Minibinder design against the Saf-pilin pilus formation protein

Target, the Saf-pilin pilus formation protein of the Enterobacter cloacae complex: MKLSKCLVGMMLLTTSASSLAAFDRVTTTSGNITFTAPTYPVTTTITPVANLTSGEQSAVTKLADVAYSSPQPQRIAYRWGPATAKFQPSPSRTGVATIKGNSNNNNQLTAVFSPPFSASLVPDVDGTNWNATNNPVTSLTNSILTPSSAIIVNPDTYTVYIESGVYVP

Starting binder, 63 residues in three helices: SSSISPDERKKLRVLAYKLAIDNHYQGKNEVTDEELDELKKEVPPYLHSALEDIVDEVIKENQ

The site centered on a target loop carrying the nonpolar run P115, P116 and F117. Binder helix 1 lay against the prolines and nearby target V60 and L145, while binder A20, V31, I59 and N62 gathered around target F117. All structures and binding outcomes here were computed, and none was checked by experiment.

1. The first step combined N29D and N62L. Binder N29, in a loop, had hydrogen-bonded to the backbone of target A119. N62, in helix 3, had touched target P115 and F117, pairing its backbone with that of F117. Model output: greatly impaired binding. No reliable bound arrangement emerged, so the effects of the new charge and the lost amides could not be separated. The starting design remained the parent sequence.

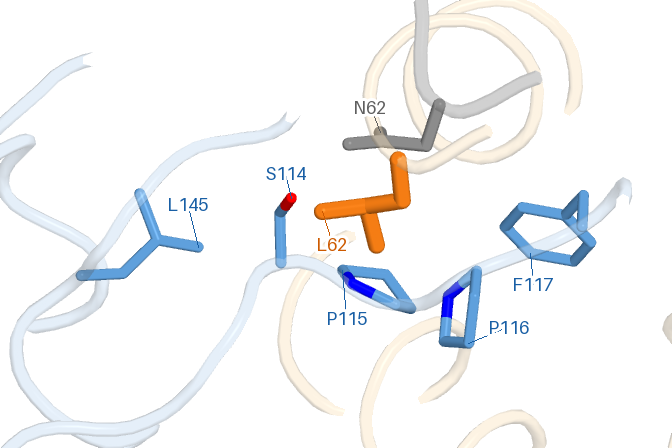
N62L overlaid on the earlier pose near target P115 and F117, with the old side chain gray, the new one orange and target residues blue. Here and below, any dashes link polar atoms that lie close in one sampled model; the text follows the consensus of the predictions, so the two can differ.

2. Y17I and V31F replaced a helix 1 tyrosine lying against target V60, P115 and L145, and a loop valine beside target F117. Basically, the pair pushed predicted binding far downward and was dropped. The variant could not be placed with confidence. Isoleucine may have lacked the ring's reach, or phenylalanine may have crowded target F117.

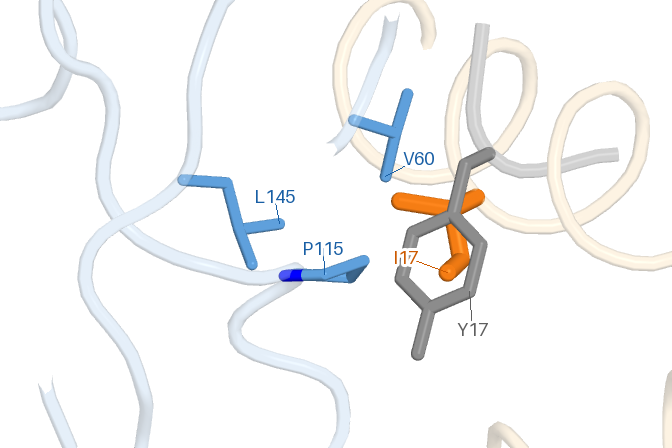
Y17I with target V60, P115 and L145.

3. Y17L and K18G changed the same tyrosine and its neighbor, which had touched target S148. Versus the parent sequence, this variant was predicted to be a much weaker binder and was discarded. Its position on the target was uncertain. Loss of the aromatic surface was a plausible cause, as was glycine's tendency to loosen helices.

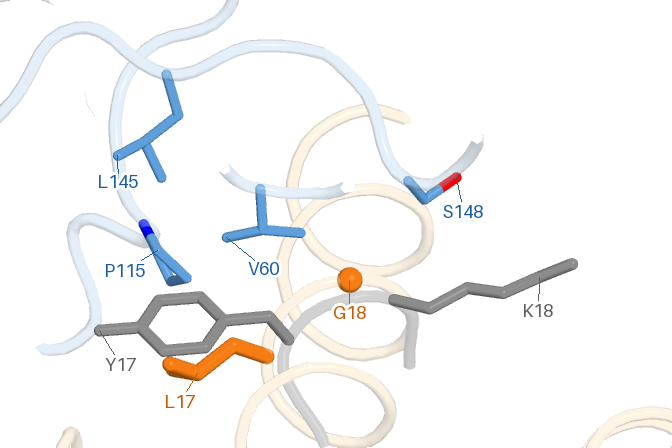
Y17L and K18G with target V60, P115, L145 and S148.

4. H24Y came with S49K. In helix 1, H24 had touched target P116 and hydrogen-bonded to the backbone of target T94; S49, in helix 3, had no lasting target contact. The model indicated impaired binding, and the parent sequence stayed. Y24 met target P115, S120 and L121 and hydrogen-bonded to N131, but gave up histidine's partners. Either that exchange or the lysine could have been costly.

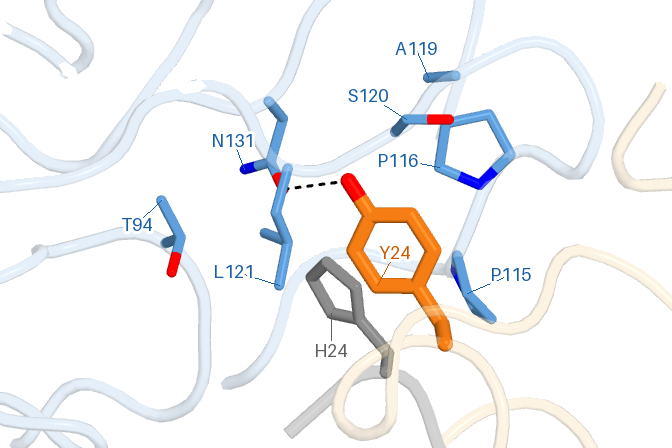
H24Y with target T94, P116, L121 and N131.

5. K10L, I21T and I59Y altered binder residues that had, respectively, grazed target S58, rested on P115 and leaned against F117. Together they pushed modeled binding sharply downward and were not kept. No dependable complex was found. Polar threonine may have suited the proline poorly, or tyrosine may have been too bulky in helix 3.

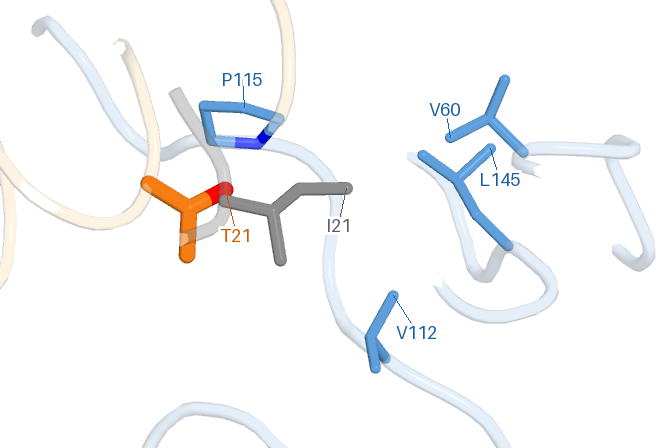
I21T with target V60, V112, P115 and L145.

6. N29F and V31I changed the binder loop, where N29 had bonded to the target A119 backbone and V31 had touched target F117. This variant was predicted to be the stronger binder and became the parent sequence. F29 spread across target P116, A119, S120 and L121, while I31 stayed against F117. Binder H24 and Q63 gained hydrogen bonds to target N131 and S118, respectively. A ring covering this largely nonpolar patch probably outweighed the lost hydrogen bond, though neither replacement was tested alone.

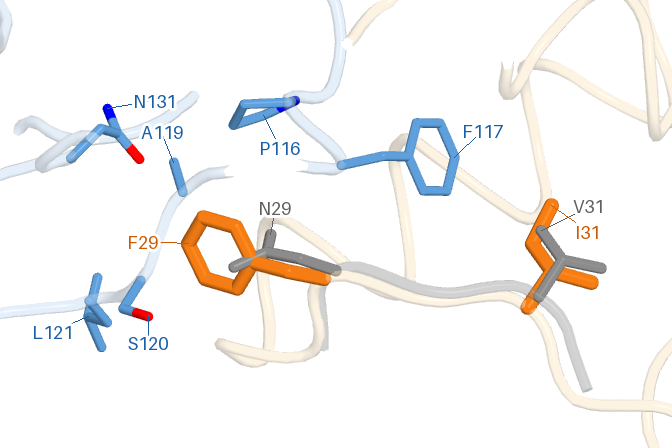
N29F and V31I with target P116, F117, A119, S120 and L121.

7. H24Y and S49K were repeated on the new parent sequence, where H24 touched target P115 and P116 and bonded to N131, and S49 remained off the interface. Model output: impaired binding, so neither was retained. Y24 kept those partners, added target G95, V112 and F113, and bonded to the T94 backbone. However, binder N62 lost target P115, and binder Q63 lost its hydrogen bonds to target S118. Loosening at the binder's C-terminus may have outweighed the local gains.

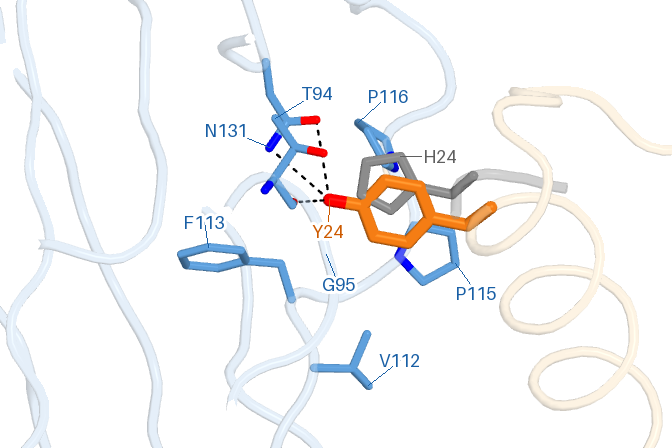
H24Y with target T94, F113, P115, P116 and N131.

8. This step introduced A20L, F29W and E30N. Binder A20 had sat against target P115 and F117, F29 had covered the patch around target L121, and E30 had only brushed target F117. In essence, predicted binding fell steeply, and the variant was set aside without a trustworthy placement. Larger side chains at binder positions 20 or 29 may not have fitted.

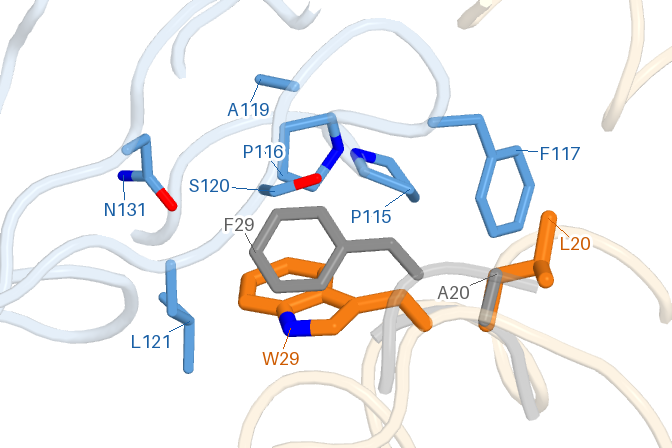
F29W and A20L with target P115, P116, F117 and L121.

9. H24Y was next paired with Y25L. Binder H24 had contacted target P115, P116 and N131, and its helix neighbor Y25 had touched target V96. Versus the parent sequence, this was the stronger binder in the model, and both replacements were carried forward. Y24 hydrogen-bonded to target N131 and the T94 backbone while nestling among G95, F113, P115 and P116. L25 met target G95 and V96. Binder N62 gained a hydrogen bond to target S114, although binder Q63 lost its backbone bonds to target S118. The contrast with step 7 suggested that leucine helped accommodate Y24, or that S49K had been the liability.

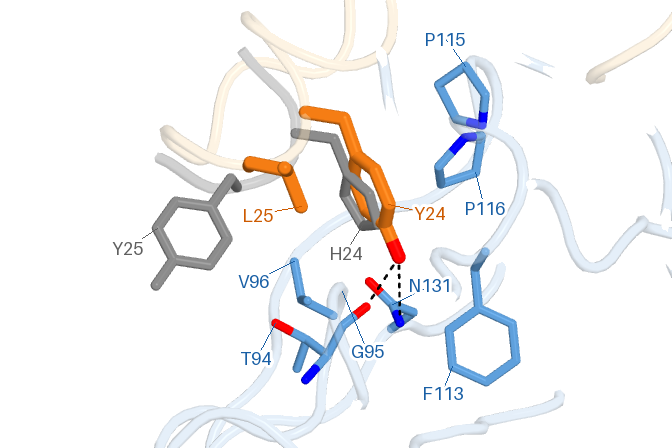
H24Y and Y25L with target T94, G95, V96, F113 and N131.

10. K18R and I59A changed the binder's contacts with target S148 and F117, respectively. The model returned severely impaired binding, and the parent sequence stood. Both new residues kept those partners and L25 gained target V112, but Y24 lost its packing against target N131, and Q63 its hydrogen bond to target S118. Alanine may have covered target F117 less fully, though arginine could also have contributed.

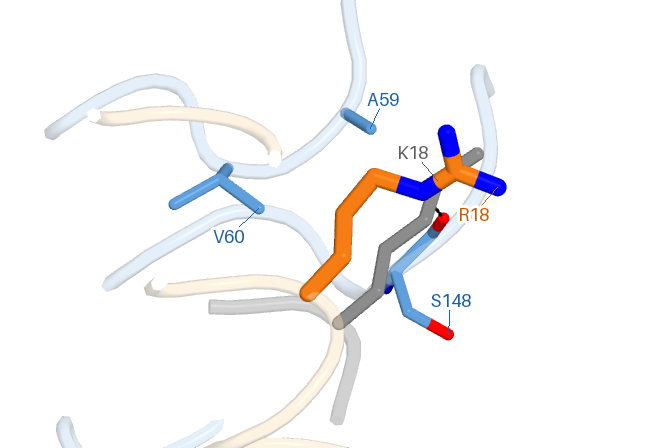
K18R with target A59, V60 and S148.

11. Y24T and F29N replaced the binder ring bonded to target T94 and N131 and the one lying over target P116 and A119 through L121. Basically, they drove expected binding far downward and were dropped. T24 touched only target P116, while N29 touched that proline and bonded to the target A119 backbone. The small polar side chains probably left too much of the site uncovered.

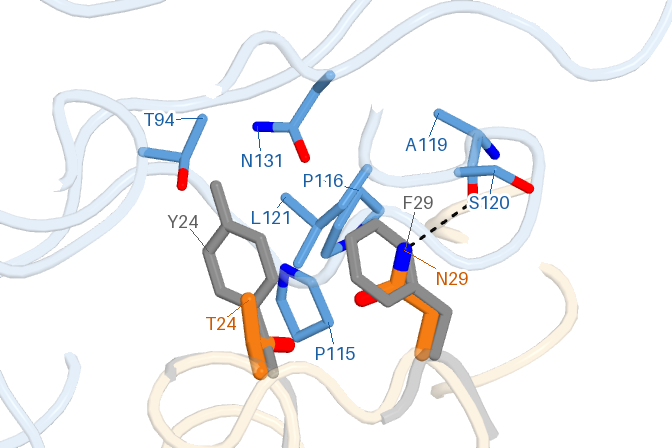
F29N and Y24T with target T94, P116, A119, L121 and N131.

12. Y24F and F29I changed the same rings, while Q63S replaced the terminal residue that hydrogen-bonded to target S118. Against the parent sequence, the variant was computed to be far weaker and was not adopted. F24 lay against target P115, P116 and F117 without tyrosine's hydrogen bonds, and I29 and S63 scarcely reached the target. The missing hydroxyl and the shorter side chains could each have mattered.

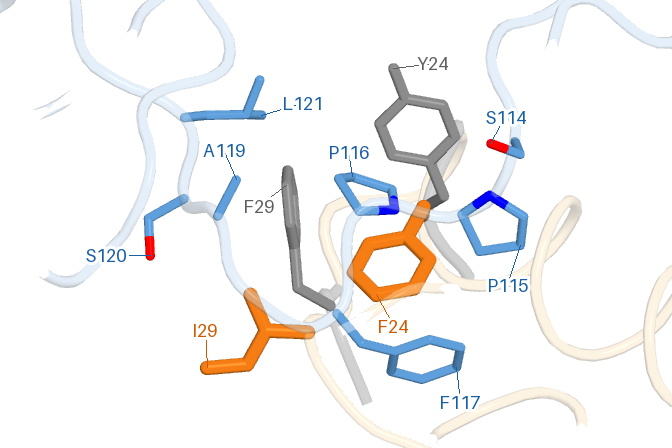
Y24F and F29I with target P115, P116, F117 and L121.

13. Y17L, K18A and I21M fell along helix 1. Y17 had touched target V60, P115 and L145; K18, target S148; and I21, target V60, V112 and P115. Model output: strongly impaired binding, leaving the parent sequence unchanged. No convincing complex formed. As in steps 2 and 3, losing the Y17 ring was a possible cause, but other replacements came with it.

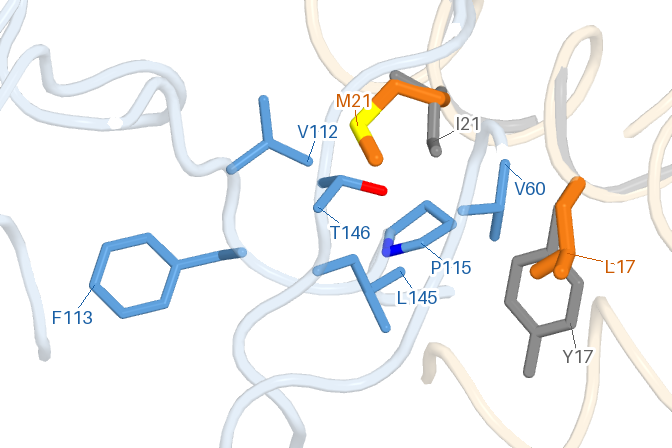
I21M and Y17L overlaid on the earlier pose near target V60, V112, P115 and L145.

14. K10I and K18R replaced two helix 1 lysines, the first without a steady partner and the second beside target S148. The pair pushed predicted binding sharply downward and was discarded. With no reliable placement, contacts offered no explanation. K18R had also featured in step 10, making it a suspect despite its conserved charge.

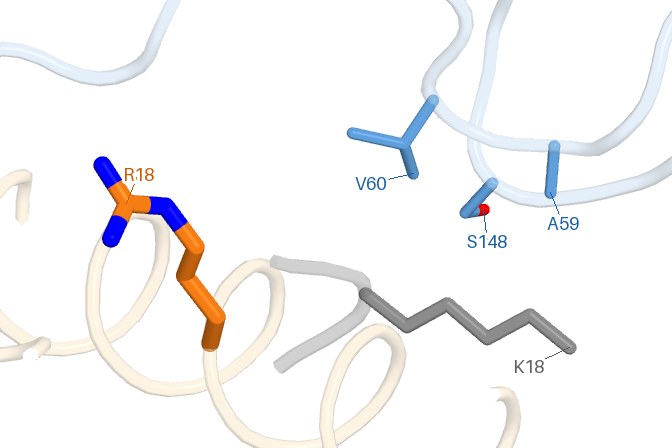
K18R overlaid on the earlier pose near target A59, V60 and S148.

15. K10I was then combined with Q63K, at the glutamine that hydrogen-bonded to target S118. Versus the parent sequence, this was predicted to be a much weaker binder and was not kept. I10 made no lasting contact, and K63 merely skimmed target F117 and S118. The lost hydrogen bond may have mattered, as may an indirect effect of I10.

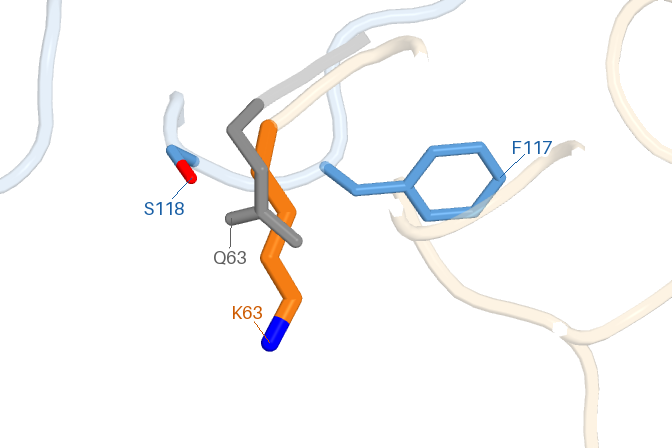
Q63K with target F117 and S118.

16. Q26A, D37E and Y46R changed one residue in each binder helix, none in steady contact with the target. Model output: improved binding, and the variant became the parent sequence. The new residues also stayed off the target, while L25 gained target V112 and Y24 lost target G95. These shifts did not explain the result. All three new residues generally favor helices more than those they replaced, so a steadier fold was one possibility.

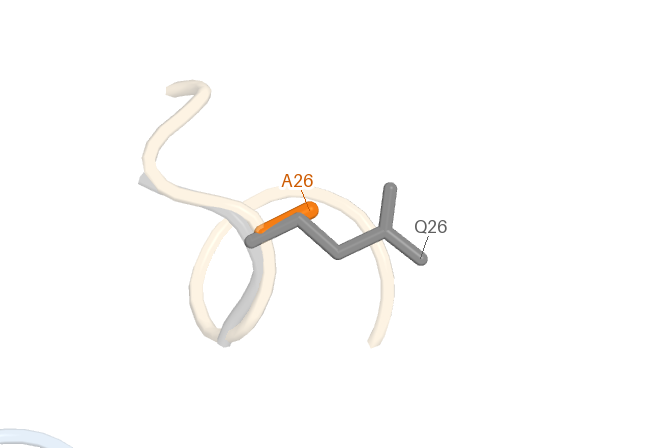
Q26A with the old binder overlaid on the new pose and no target residue close enough to draw.

17. Y17F and N62W replaced the tyrosine against target V60, P115 and L145 and the asparagine against target F117. Basically, they sent modeled binding far downward and were dropped. F17 retained only target V60. W62 kept the backbone bond to target F117 and spread onto S114, P115 and L145. Tryptophan may have displaced the ring at binder position 17, or that ring may have needed its hydroxyl.

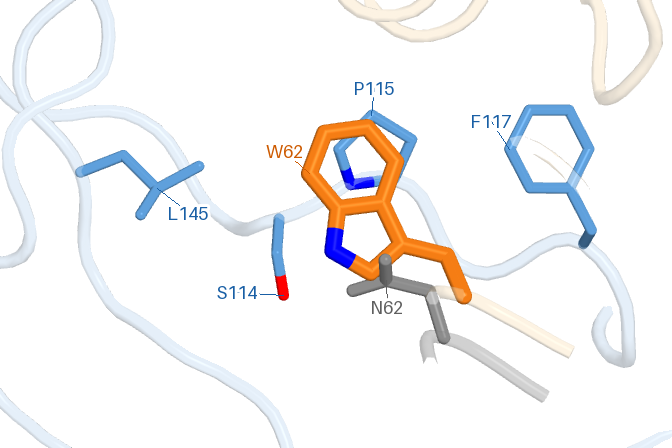
N62W with target S114, P115, F117 and L145.

The best design came from step 16 and carried H24Y, Y25L, Q26A, N29F, V31I, D37E and Y46R. It was predicted to bind far better than the start, with a confidently modeled interface.

Final binder: SSSISPDERKKLRVLAYKLAIDNYLAGKFEITDEELEELKKEVPPRLHSALEDIVDEVIKENQ

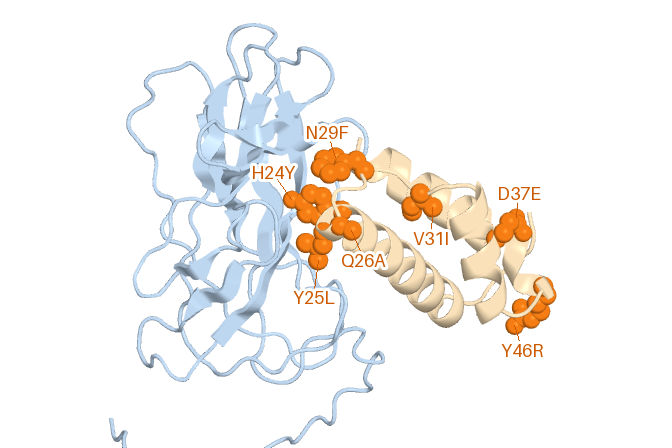
The final complex, with the target pale blue, the binder pale orange and side chains that differ from the start as orange spheres.

The predictions favored a binder that enclosed target P115, P116 and F117 in closely fitted nonpolar side chains. On helix 1, this meant tyrosine at 17, a small alanine at 20 and isoleucine at 21. Tyrosine at 24, hydrogen-bonded to target T94 and N131, was favored alongside leucine at 25. Binder F29 covered the patch around target L121, and binder I31 and I59 flanked target F117. Polar residues held the edges: binder K18 and D22 at target S148, N62 at the target F117 backbone, and Q63 at target S118.

The predictions disfavored variants that replaced binder Y17, K18 or Q63, exchanged the rings at 24 and 29 for smaller side chains, enlarged 20 and 29 together, or put a large nonpolar residue at 62. Because replacements always came in groups, these preferences applied most firmly to combinations, and extra contacts at one position were no advantage in several variants that lost contacts elsewhere.